# Reading a nanobody interface, one substitution at a time

## Where the starting design sits

The target is an HTH luxR-type domain-containing protein from Sphingobacterium; the sequence shown may be one domain of it. The binder is a nanobody of 126 residues, numbered sequentially along the chain. Every structure and every outcome below is computed, and no experiment stands behind any of them.

Target sequence: MLLNSDFEDIKMQIQKLHPDFFKRLSDKAIQKLTLLDQKYCTYLYLKMTTKQIAQALHVEPQSVRMFKYRLKQKFGLDKEVDLEDFLTNIK

Starting binder sequence: QVQLQESGGGLVQAGGSLTLSCAVSGLVAIIKTNGWFRQAPGKEREFVAAIRWSGGSTYYTDSVKGRFTISRDNAKNTVFLQMNSLKPEDTAVYYCAAIIQPLGGRPTDEDEYNYWGQGTQVTVSS

Predicted structure:
């Protein structure tokens, strides 16, 4: 189970290796990203499975799938675009 | 975001020994568990061994207990599988893998692993 302090550690590790990652994430979004949006994007970027994300956020797996759908809308992505591939390739 | 590269595979006589290495790079600090899996021709990939980052707990499938040892070198970001008393049945492609989530997952469960190497061939001749 990932705690809130684990998310901040993960965020810091990503920023050390990719200092602009979260800025680029925000720039790609067509709507404002909440903290929860950032957690989902981070976990998906790290290739966590739907089950693992659900465990980390204390939600059911179907809630994770619904949230991924909403995130695609916040990034303006067509339905055939894979969200995980998009996040992995943010430049 | 994490890259794993196996090395050290090859051809070895039954009863021999071989050490596999897995070089880990990228976001190394988020790794919680490293594991080794293997896939023999015509069979499904199976768990071999795992080591937790915290505490160093190790896990082995029954058929390799006492013969294989998993270890890691934190300074070199490298995971090892020492294979002794090799048998023809150990012939397989060996894969290094990593889990980034520390809780709820079994290190023996392939589905818990987030990152995988490309594999290294081990062939044990009689």
């Amino acid at each position: 189970m990932l705690l809130n302090s684990d998310f901040e550690d993960i965020k810091m590790q990503i920023q050390k290796l990719h200092p602009d990652f979260f800025k680029r994430l925000s720039d790609k979004a067509i709507q404002k990203l909440t903290l929860l949006d950032q957690k989902y994007c981070t976990y998906l970027y790290l290739k966590m499975t739907t089950k693992q994300i659900a465990q980390a956020l204390h939600v059911e797996p179907q809630s994770v799938r619904m949230f991924k759908y909403r995130l695609k809308q916040k990034f303006g992505l067509d339905k055939e675009v894979d969200l995980e591939d998009f996040l992995t390739n943010i430049k | 975001q994490v890259q794993l590269q196996e090395s050290g595979g090859g051809l070895v006589q039954a009863g021999g020994s071989l050490t596999l290495s897995c070089a880990v790079s990228g976001l190394v600090a988020i790794i919680k568990t490293n594991g080794w899996f293997r896939q023999a021709p015509g069979k499904e990939r199976e768990f071999v061994a795992a080591i937790r980052w915290s505490g160093g707990s190790t896990y082995y499938t029954d058929s390799v207990k006492g013969r294989f040892t998993i270890s890691r070198d934190n300074a070199k970001n490298t995971v090892f599988l020492q294979m002794n008393s090799l048998k023809p049945e150990d012939t397989a492609v060996y894969y290094c893998a990593a889990i980034i989530q520390p809780l709820g997952g079994r290190p023996t469960d392939e589905d818990e692993y987030n990152y995988w190497g490309q594999g290294t061939q081990v062939t044990v001749s009689s």

In the starting model, two binder loops do most of the work. In CDR1, L27 lies against target Q13, I14 and L17, a largely greasy helical patch, while A29 touches Q13 and I30 touches L46. In CDR3, I100 meets target L46 and M48, and Q101 reaches Q52 and Q55. Further along, E112 forms a salt bridge with target K51, and N114 and Y115 hydrogen-bond to the target backbone at K47 and L46. Framework residue Q1 adds contacts at target Y45, L46 and T88.

Each step makes one or two substitutions in the incumbent, the best design so far. A substitution is carried forward only if the result outranks the incumbent.

## The CDR1 patch and the end of CDR3

### Step 1

Problem: L27P and N114E are made together. Binder L27 covers target Q13, I14 and L17; binder N114 hydrogen-bonds to the backbone of K47 and to Q52. Can proline and glutamate take over?

Solution: The pair is far inferior by the score, and the incumbent stays. The model finds no trustworthy placement, so there are no new contacts to read. Proline offers less greasy surface than leucine, and glutamate adds a charge where a neutral amide sat; either might contribute, and the step cannot separate them.

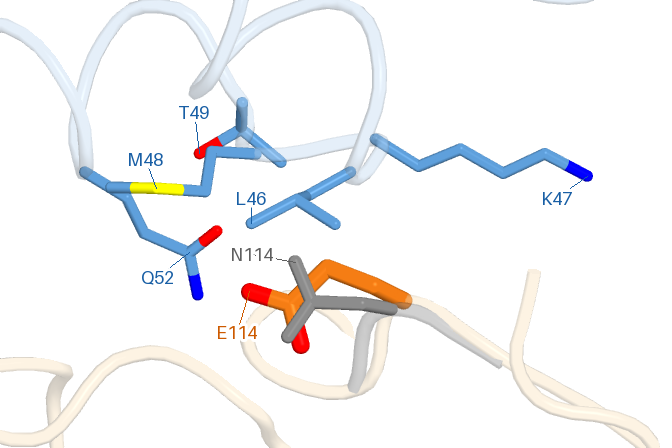
N114E, laid onto the earlier design's pose, with the old side chain gray, the new one orange and target residues including K47 and Q52 blue. Each close-up shows one of several predicted models, with close polar atoms joined by dashes; the discussion ignores those that don't recur across predictions.

### Step 2

Problem: Y115E acts alone. Binder Y115 hydrogen-bonds to the backbone of target L46 and rests against K47. Does a charged side chain serve here?

Solution: This is a large predicted loss, and the incumbent stays. Again the binder cannot be placed reliably. Glutamate is polar but lacks tyrosine's aromatic surface, which probably matters beside K47.

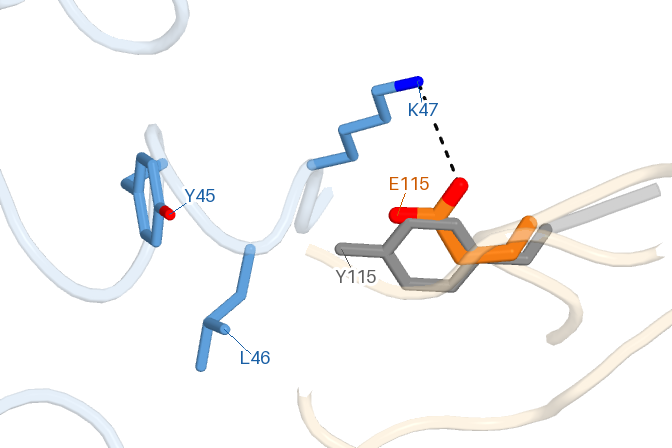
Y115E beside target Y45, L46 and K47.

### Step 3

Problem: L27Y comes with E112L. Binder L27 covers Q13, I14 and L17, while E112 pairs with target K51 and hydrogen-bonds to Q52 through both backbone and side chain. What happens when one site gains a ring and the other loses its charge?

Solution: The double change is computed to be strongly unfavorable and is dropped. Y27 keeps the old contacts and adds Y45 and L46, including a hydrogen bond to Y45. L112 keeps only its backbone hydrogen bond to Q52, though neighboring Y115 now touches L46. An uncharged leucine cannot pair with K51, a likely part of the cost, but the two changes are not separated.

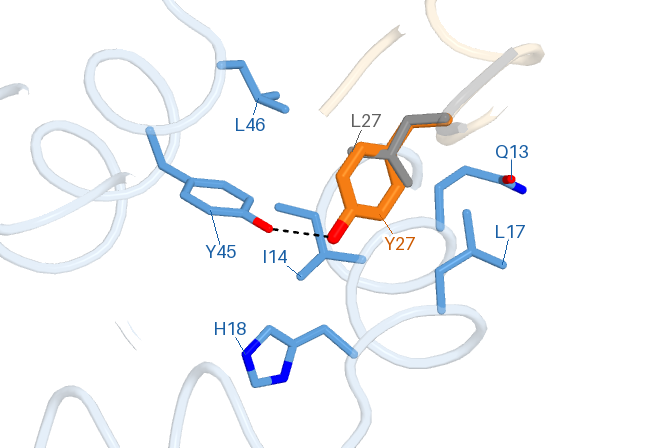
L27Y near target Q13, I14, L17, Y45 and L46.

## The middle of CDR3 and its neighbors

### Step 4

Problem: A29F and Q101F are combined. Binder A29 touches target Q13; Q101 touches Q52 and hydrogen-bonds to Q55. Do two aromatic rings improve matters?

Solution: By the score, the result is level with the incumbent, which stays. F29 reaches I10 as well as Q13, and F101 spreads over M48, Q52, Q55 and A56. The added contact is not matched by a better ranking, and the contacts do not say why.

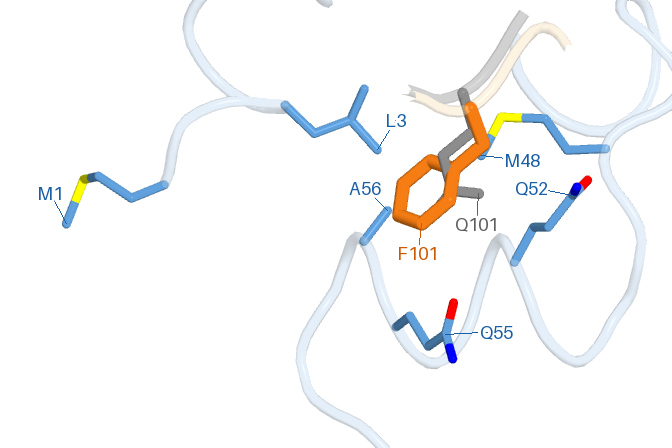
Q101F near target M48, Q52, Q55 and A56.

### Step 5

Problem: G104A joins N114I. Binder G104 only grazes target Q55, whereas N114 holds the K47 backbone and Q52 by hydrogen bonds. Can isoleucine replace that amide?

Solution: The pair ranks far below the incumbent and goes no further. I114 still touches K47 and Q52 but makes no hydrogen bonds, and A104 has no lasting contact. Elsewhere, the E112 salt bridge to K51, the Q1 hydrogen bond to T88 and Y115's contact with K47 disappear; I30 gains I10, and D111 gains a backbone hydrogen bond to Q52. A greasy side chain in place of a polar one is the likelier cause, though G104A is not ruled out.

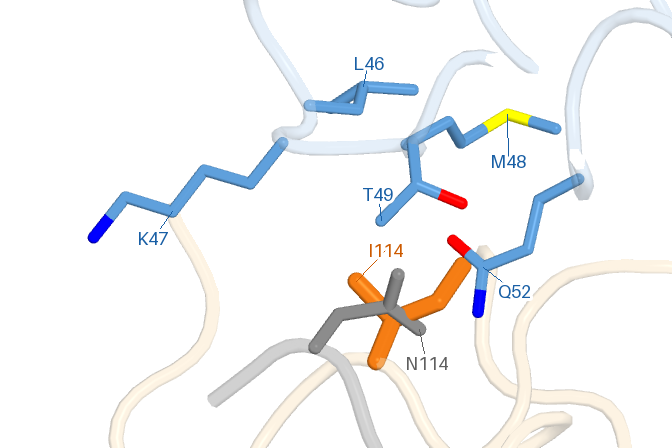
N114I near target L46, K47, M48, T49 and Q52.

### Step 6

Problem: L103I is a single, conservative swap. Binder L103 touches target M1. Does the branched isomer matter?

Solution: Practically nothing changes in the ranking, and the incumbent stays. I103 leaves M1 and comes only lightly near Q55. The M1 contact therefore seems to contribute little here.

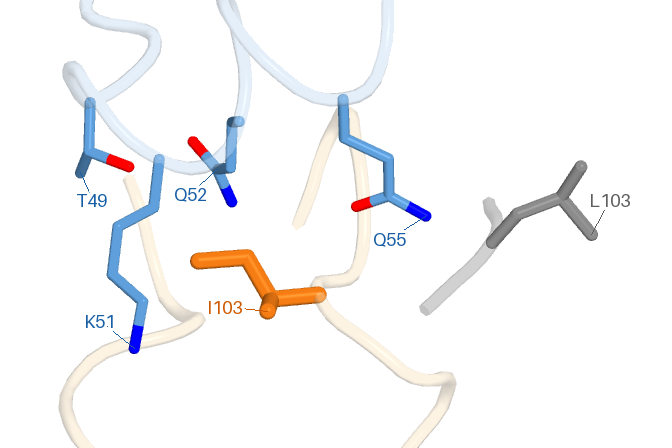
L103I, with the old binder laid onto the new pose, near target T49, K51, Q52 and Q55.

### Step 7

Problem: Q101F returns, this time with D111A. Binder Q101 has its contacts with Q52 and Q55; D111 makes only slight contact with target T49. Does the new company alter the result?

Solution: This version is superior by the score and becomes the incumbent. F101 covers L2, M48, Q52, Q55 and A56, while A111 stays as marginal as D111 was. A large aromatic side chain plausibly suits this mixed surface, but Q101F brought no gain alongside A29F, so credit remains shared with D111A.

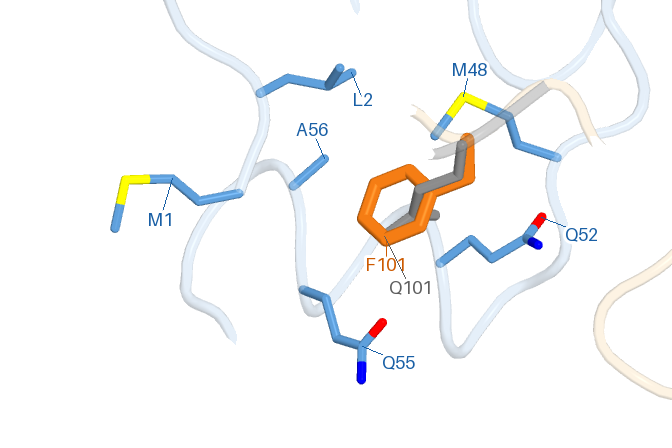
Q101F near target L2, M48, Q52, Q55 and A56.

## From L46 to the target's N-terminus

### Step 8

Problem: I100R puts a positive charge where binder I100 meets target L46 and M48. Will the site accept it?

Solution: A large predicted loss follows, so I100 stays. The model offers no dependable pose. Arginine's charge is probably a poor match for two greasy target side chains, with K47 close by in sequence.

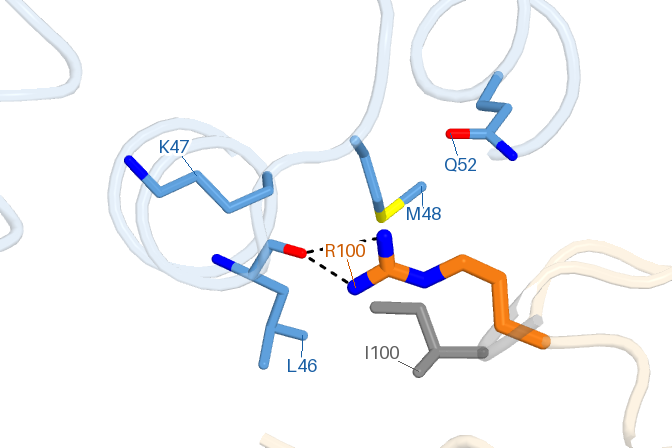
I100R near target L46, K47, M48 and Q52.

### Step 9

Problem: G26S adds a small polar side chain in CDR1. Binder G26 is only marginally in contact with target L17. Is so minor a change felt?

Solution: It is computed to be unfavorable, by a clear but not extreme margin, and the incumbent stays. S26 remains marginal at L17, and L103 loses M1. That same loss cost nothing in step 6, so the contacts do not explain this result.

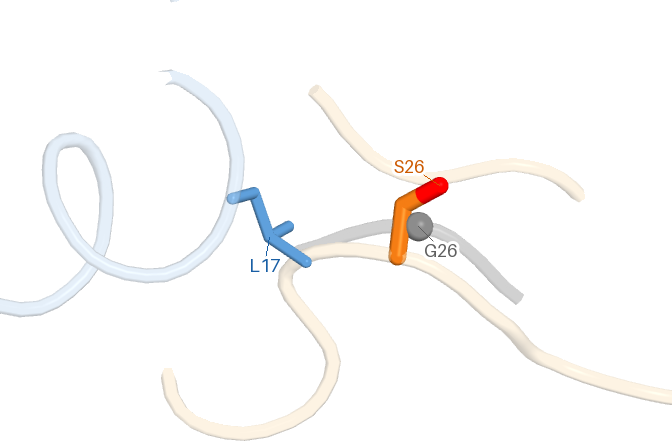
G26S near target L17.

### Step 10

Problem: P102L and E112D arrive together. Binder P102 touches target L2; E112 has its salt bridge with K51 and a backbone hydrogen bond to Q52. Can a shorter acid still do its job?

Solution: The pair gives a predicted gain and is the new incumbent. D112 preserves both the salt bridge and the backbone hydrogen bond, as fits its unchanged charge. L102 has no lasting target contact, and F101 loses L2, but L103 exchanges M1 for K51, Q52 and Q55. That shift may help; which substitution causes it is unknown.

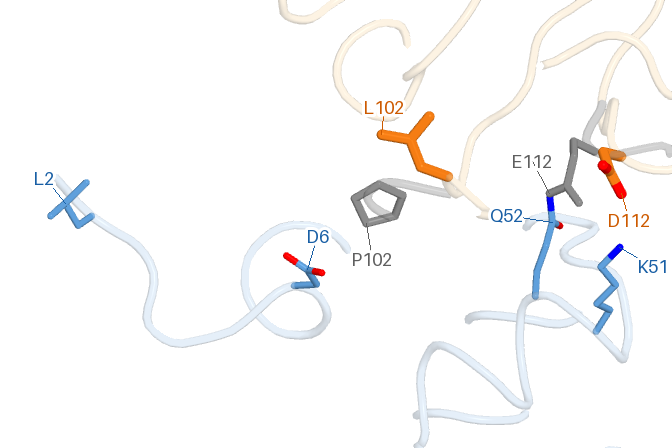
E112D and P102L near target L2, D6, K51 and Q52.

## Both ends of the contact, revisited

### Step 11

Problem: N114K and Y115I alter adjacent residues. Binder N114 hydrogen-bonds to the K47 backbone and Q52; Y115 hydrogen-bonds to the L46 backbone and touches K47. Do a positive charge and an aliphatic side chain work instead?

Solution: The double change is far inferior by the score, and the incumbent holds. No reliable pose emerges. Lysine places like charge near target K47, and isoleucine cannot make tyrosine's side-chain hydrogen bond; both are plausible costs, not isolated ones.

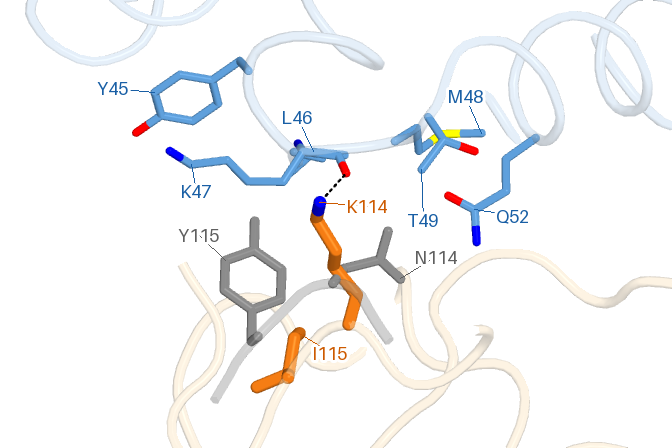
N114K and Y115I near target L46, K47 and Q52.

### Step 12

Problem: F101V and N114A both trim side chains. Binder F101 covers M48, Q52, Q55 and A56 and has a backbone hydrogen bond to Q52; N114 still bonds to K47's backbone and Q52. Is less enough?

Solution: The ranking falls steeply, and neither change is kept. The model cannot settle on a placement. Valine is smaller than phenylalanine, and alanine lacks asparagine's polar group, so both sites probably lose something, in unknown proportion.

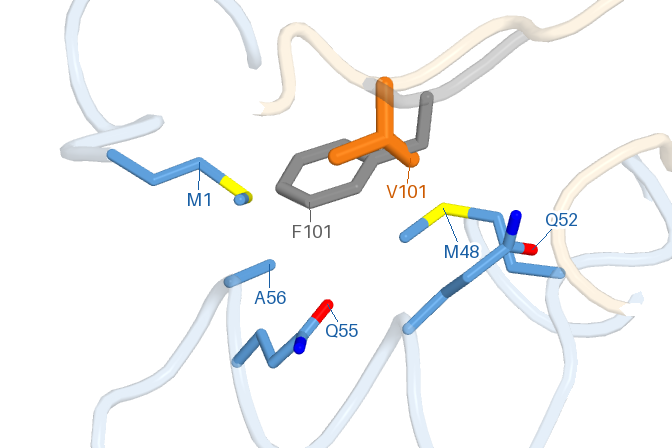
F101V near target M48, Q52, Q55 and A56.

### Step 13

Problem: L27H is paired with L103F. Binder L27 covers Q13, I14 and L17; L103 now touches K51, Q52 and Q55. Do two ring-bearing side chains fit?

Solution: Together they are computed to be strongly unfavorable, leaving the incumbent in place. H27 touches I14, L17 and Y45, with a hydrogen bond to Y45, but F103 loses all steady contact. Q1 also loses its hydrogen bond to Y45's backbone and its contact with L46, while touching T88. The bulkier F103 may not fit, though L27H could share the blame.

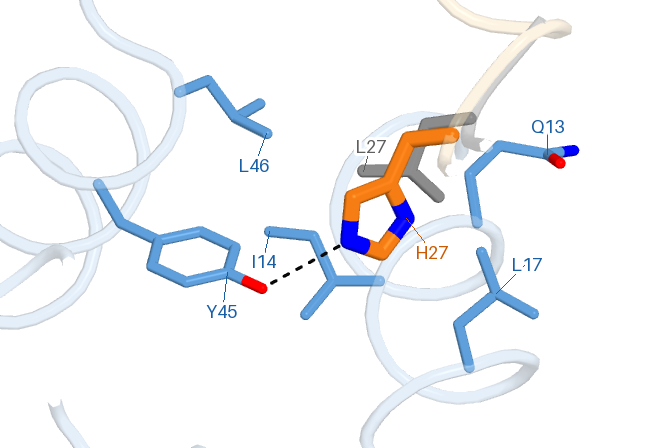
L27H near target Q13, I14, L17, Y45 and L46.

### Step 14

Problem: Y115L changes one residue. Binder Y115 bonds to L46's backbone and touches K47. Is greasy bulk sufficient?

Solution: It is a large predicted loss, and Y115 stays. No trustworthy pose results. Leucine is greasy but cannot supply the side-chain hydrogen bond, a likely reason.

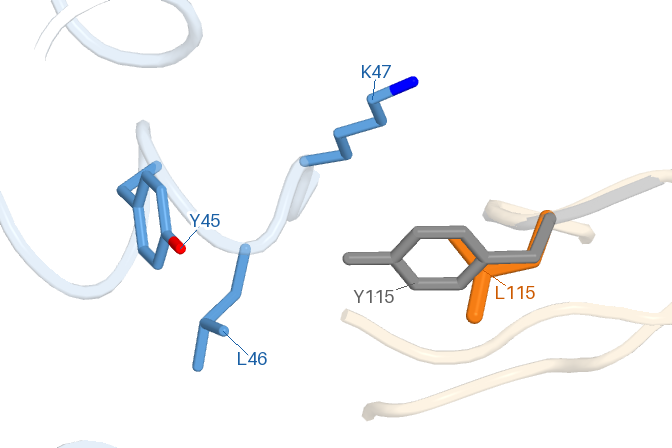
Y115L, laid onto the earlier design's pose, near target Y45, L46 and K47.

## Around residue 101

### Step 15

Problem: F101N, alone, replaces the ring that covers target M48, Q52, Q55 and A56. Can a small amide substitute?

Solution: The change ranks far below the incumbent and is discarded. N101 keeps only Q52, and L103 loses K51. Asparagine is too small and polar, it seems, to cover the same surface.

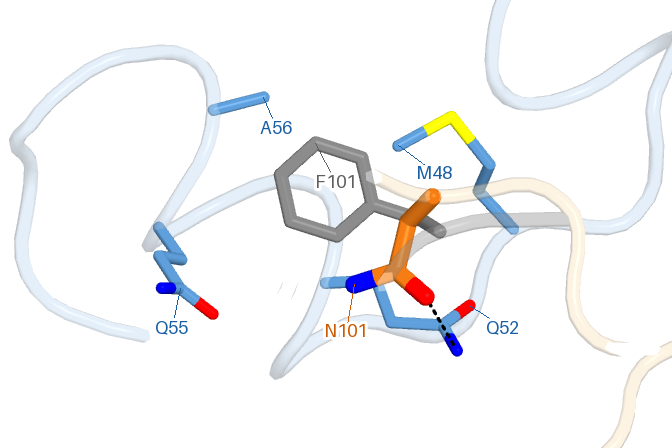
F101N near target M48, Q52, Q55 and A56.

### Step 16

Problem: A29L enlarges a CDR1 side chain that touches target Q13. Is there anything to win?

Solution: Neither gain nor loss is predicted, so the incumbent stays. L29 touches Q13 just as A29 did, which fits the flat result.

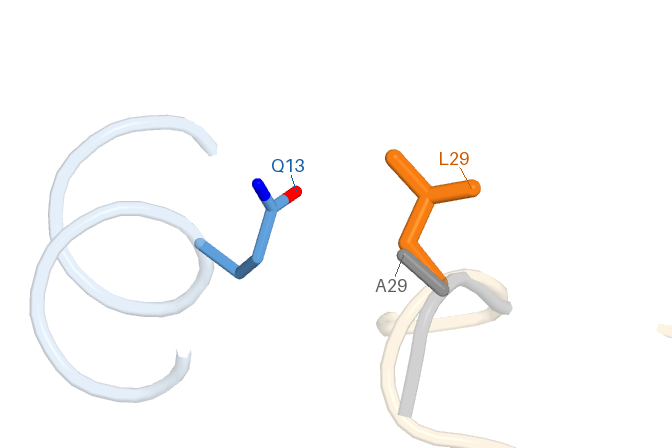
A29L near target Q13.

### Step 17

Problem: F101D and L103T make two neighbors polar. Binder F101 covers M48, Q52, Q55 and A56; L103 touches K51, Q52 and Q55. Can polar contacts compensate?

Solution: The pair is inferior by the score, plainly though not drastically, and is not adopted. D101 touches only Q52, while T103 hydrogen-bonds to Q55. The likely cost is lost greasy surface, with no way to divide it between the two.

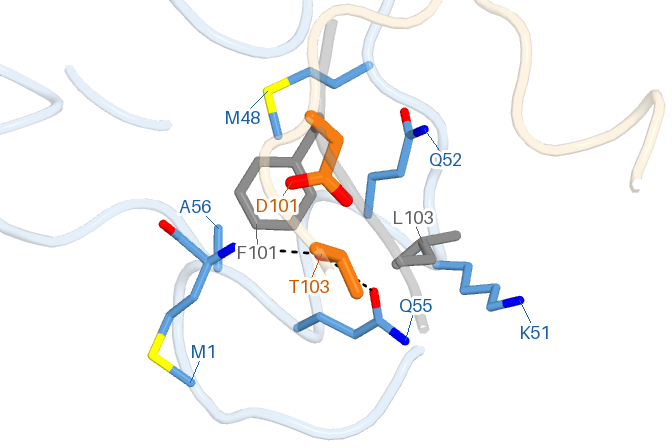
F101D and L103T near target M48, K51, Q52, Q55 and A56.

### Step 18

Problem: E110P changes a CDR3 residue that has no steady contact with the target. Can such a position matter?

Solution: It is computed to be favorable, and the substitution is carried forward. P110 does not touch the target either. Instead, binder K32 gains contact with N4 and a hydrogen bond to S5, and F101 reaches N4. Any benefit is therefore probably indirect; the contacts do not show how it arises.

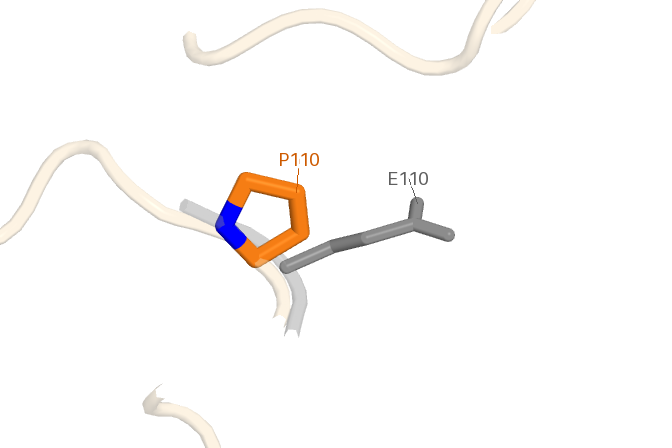
E110P, with no target residue close enough to be drawn.

## The final complex

The step 18 design is the overall best, ranking far above the start. It carries Q101F, P102L, E110P, D111A and E112D, all in CDR3. In its confidently modelled interface, L102 now touches target L2 and makes a backbone hydrogen bond to N4, and K32 also hydrogen-bonds to L3's backbone.

Final binder sequence: QVQLQESGGGLVQAGGSLTLSCAVSGLVAIIKTNGWFRQAPGKEREFVAAIRWSGGSTYYTDSVKGRFTISRDNAKNTVFLQMNSLKPEDTAVYYCAAIIFLLGGRPTDPADYNYWGQGTQVTVSS

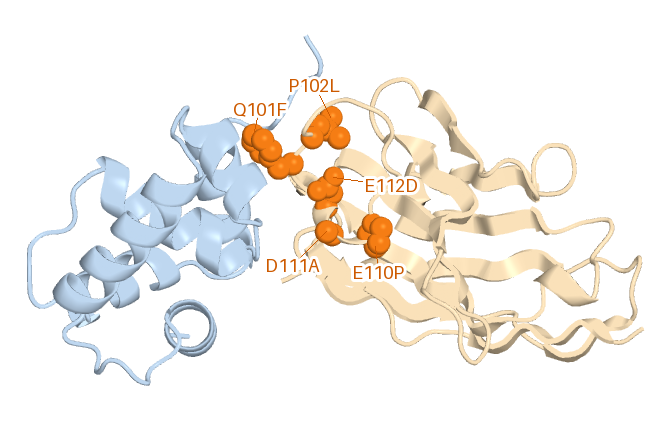
The whole final complex, target pale blue and binder pale orange, with the side chains that differ from the start as orange spheres.

## What this target wants from a binder

The predictions favor a greasy CDR3 center. At 100, keep isoleucine against target L46 and M48, and avoid positive charge. At 101, phenylalanine is the best choice seen over M48, Q52, Q55 and A56; asparagine alone is strongly unfavorable, and valine and aspartate also fail, though in combination. At 103, leucine or isoleucine serves; phenylalanine and threonine appear only in losing pairs.

Beside this center, position 112 calls for an acid facing target K51, with aspartate or glutamate both able to pair. Position 115 wants tyrosine, which combines an aromatic ring with a hydrogen bond to L46's backbone; glutamate and leucine each fail alone. Asparagine at 114 looks equally valuable, since acidic, basic, greasy and tiny replacements all accompany large losses, but none was tested by itself.

In CDR1, leucine at 27 is the safest choice over Q13, I14 and L17, with the same caveat about paired changes. Position 29 tolerates larger greasy residues without reward, and glycine at 26 is best left alone. Finally, residues off the interface deserve attention: E110P suggests that they can improve a predicted complex without touching the target.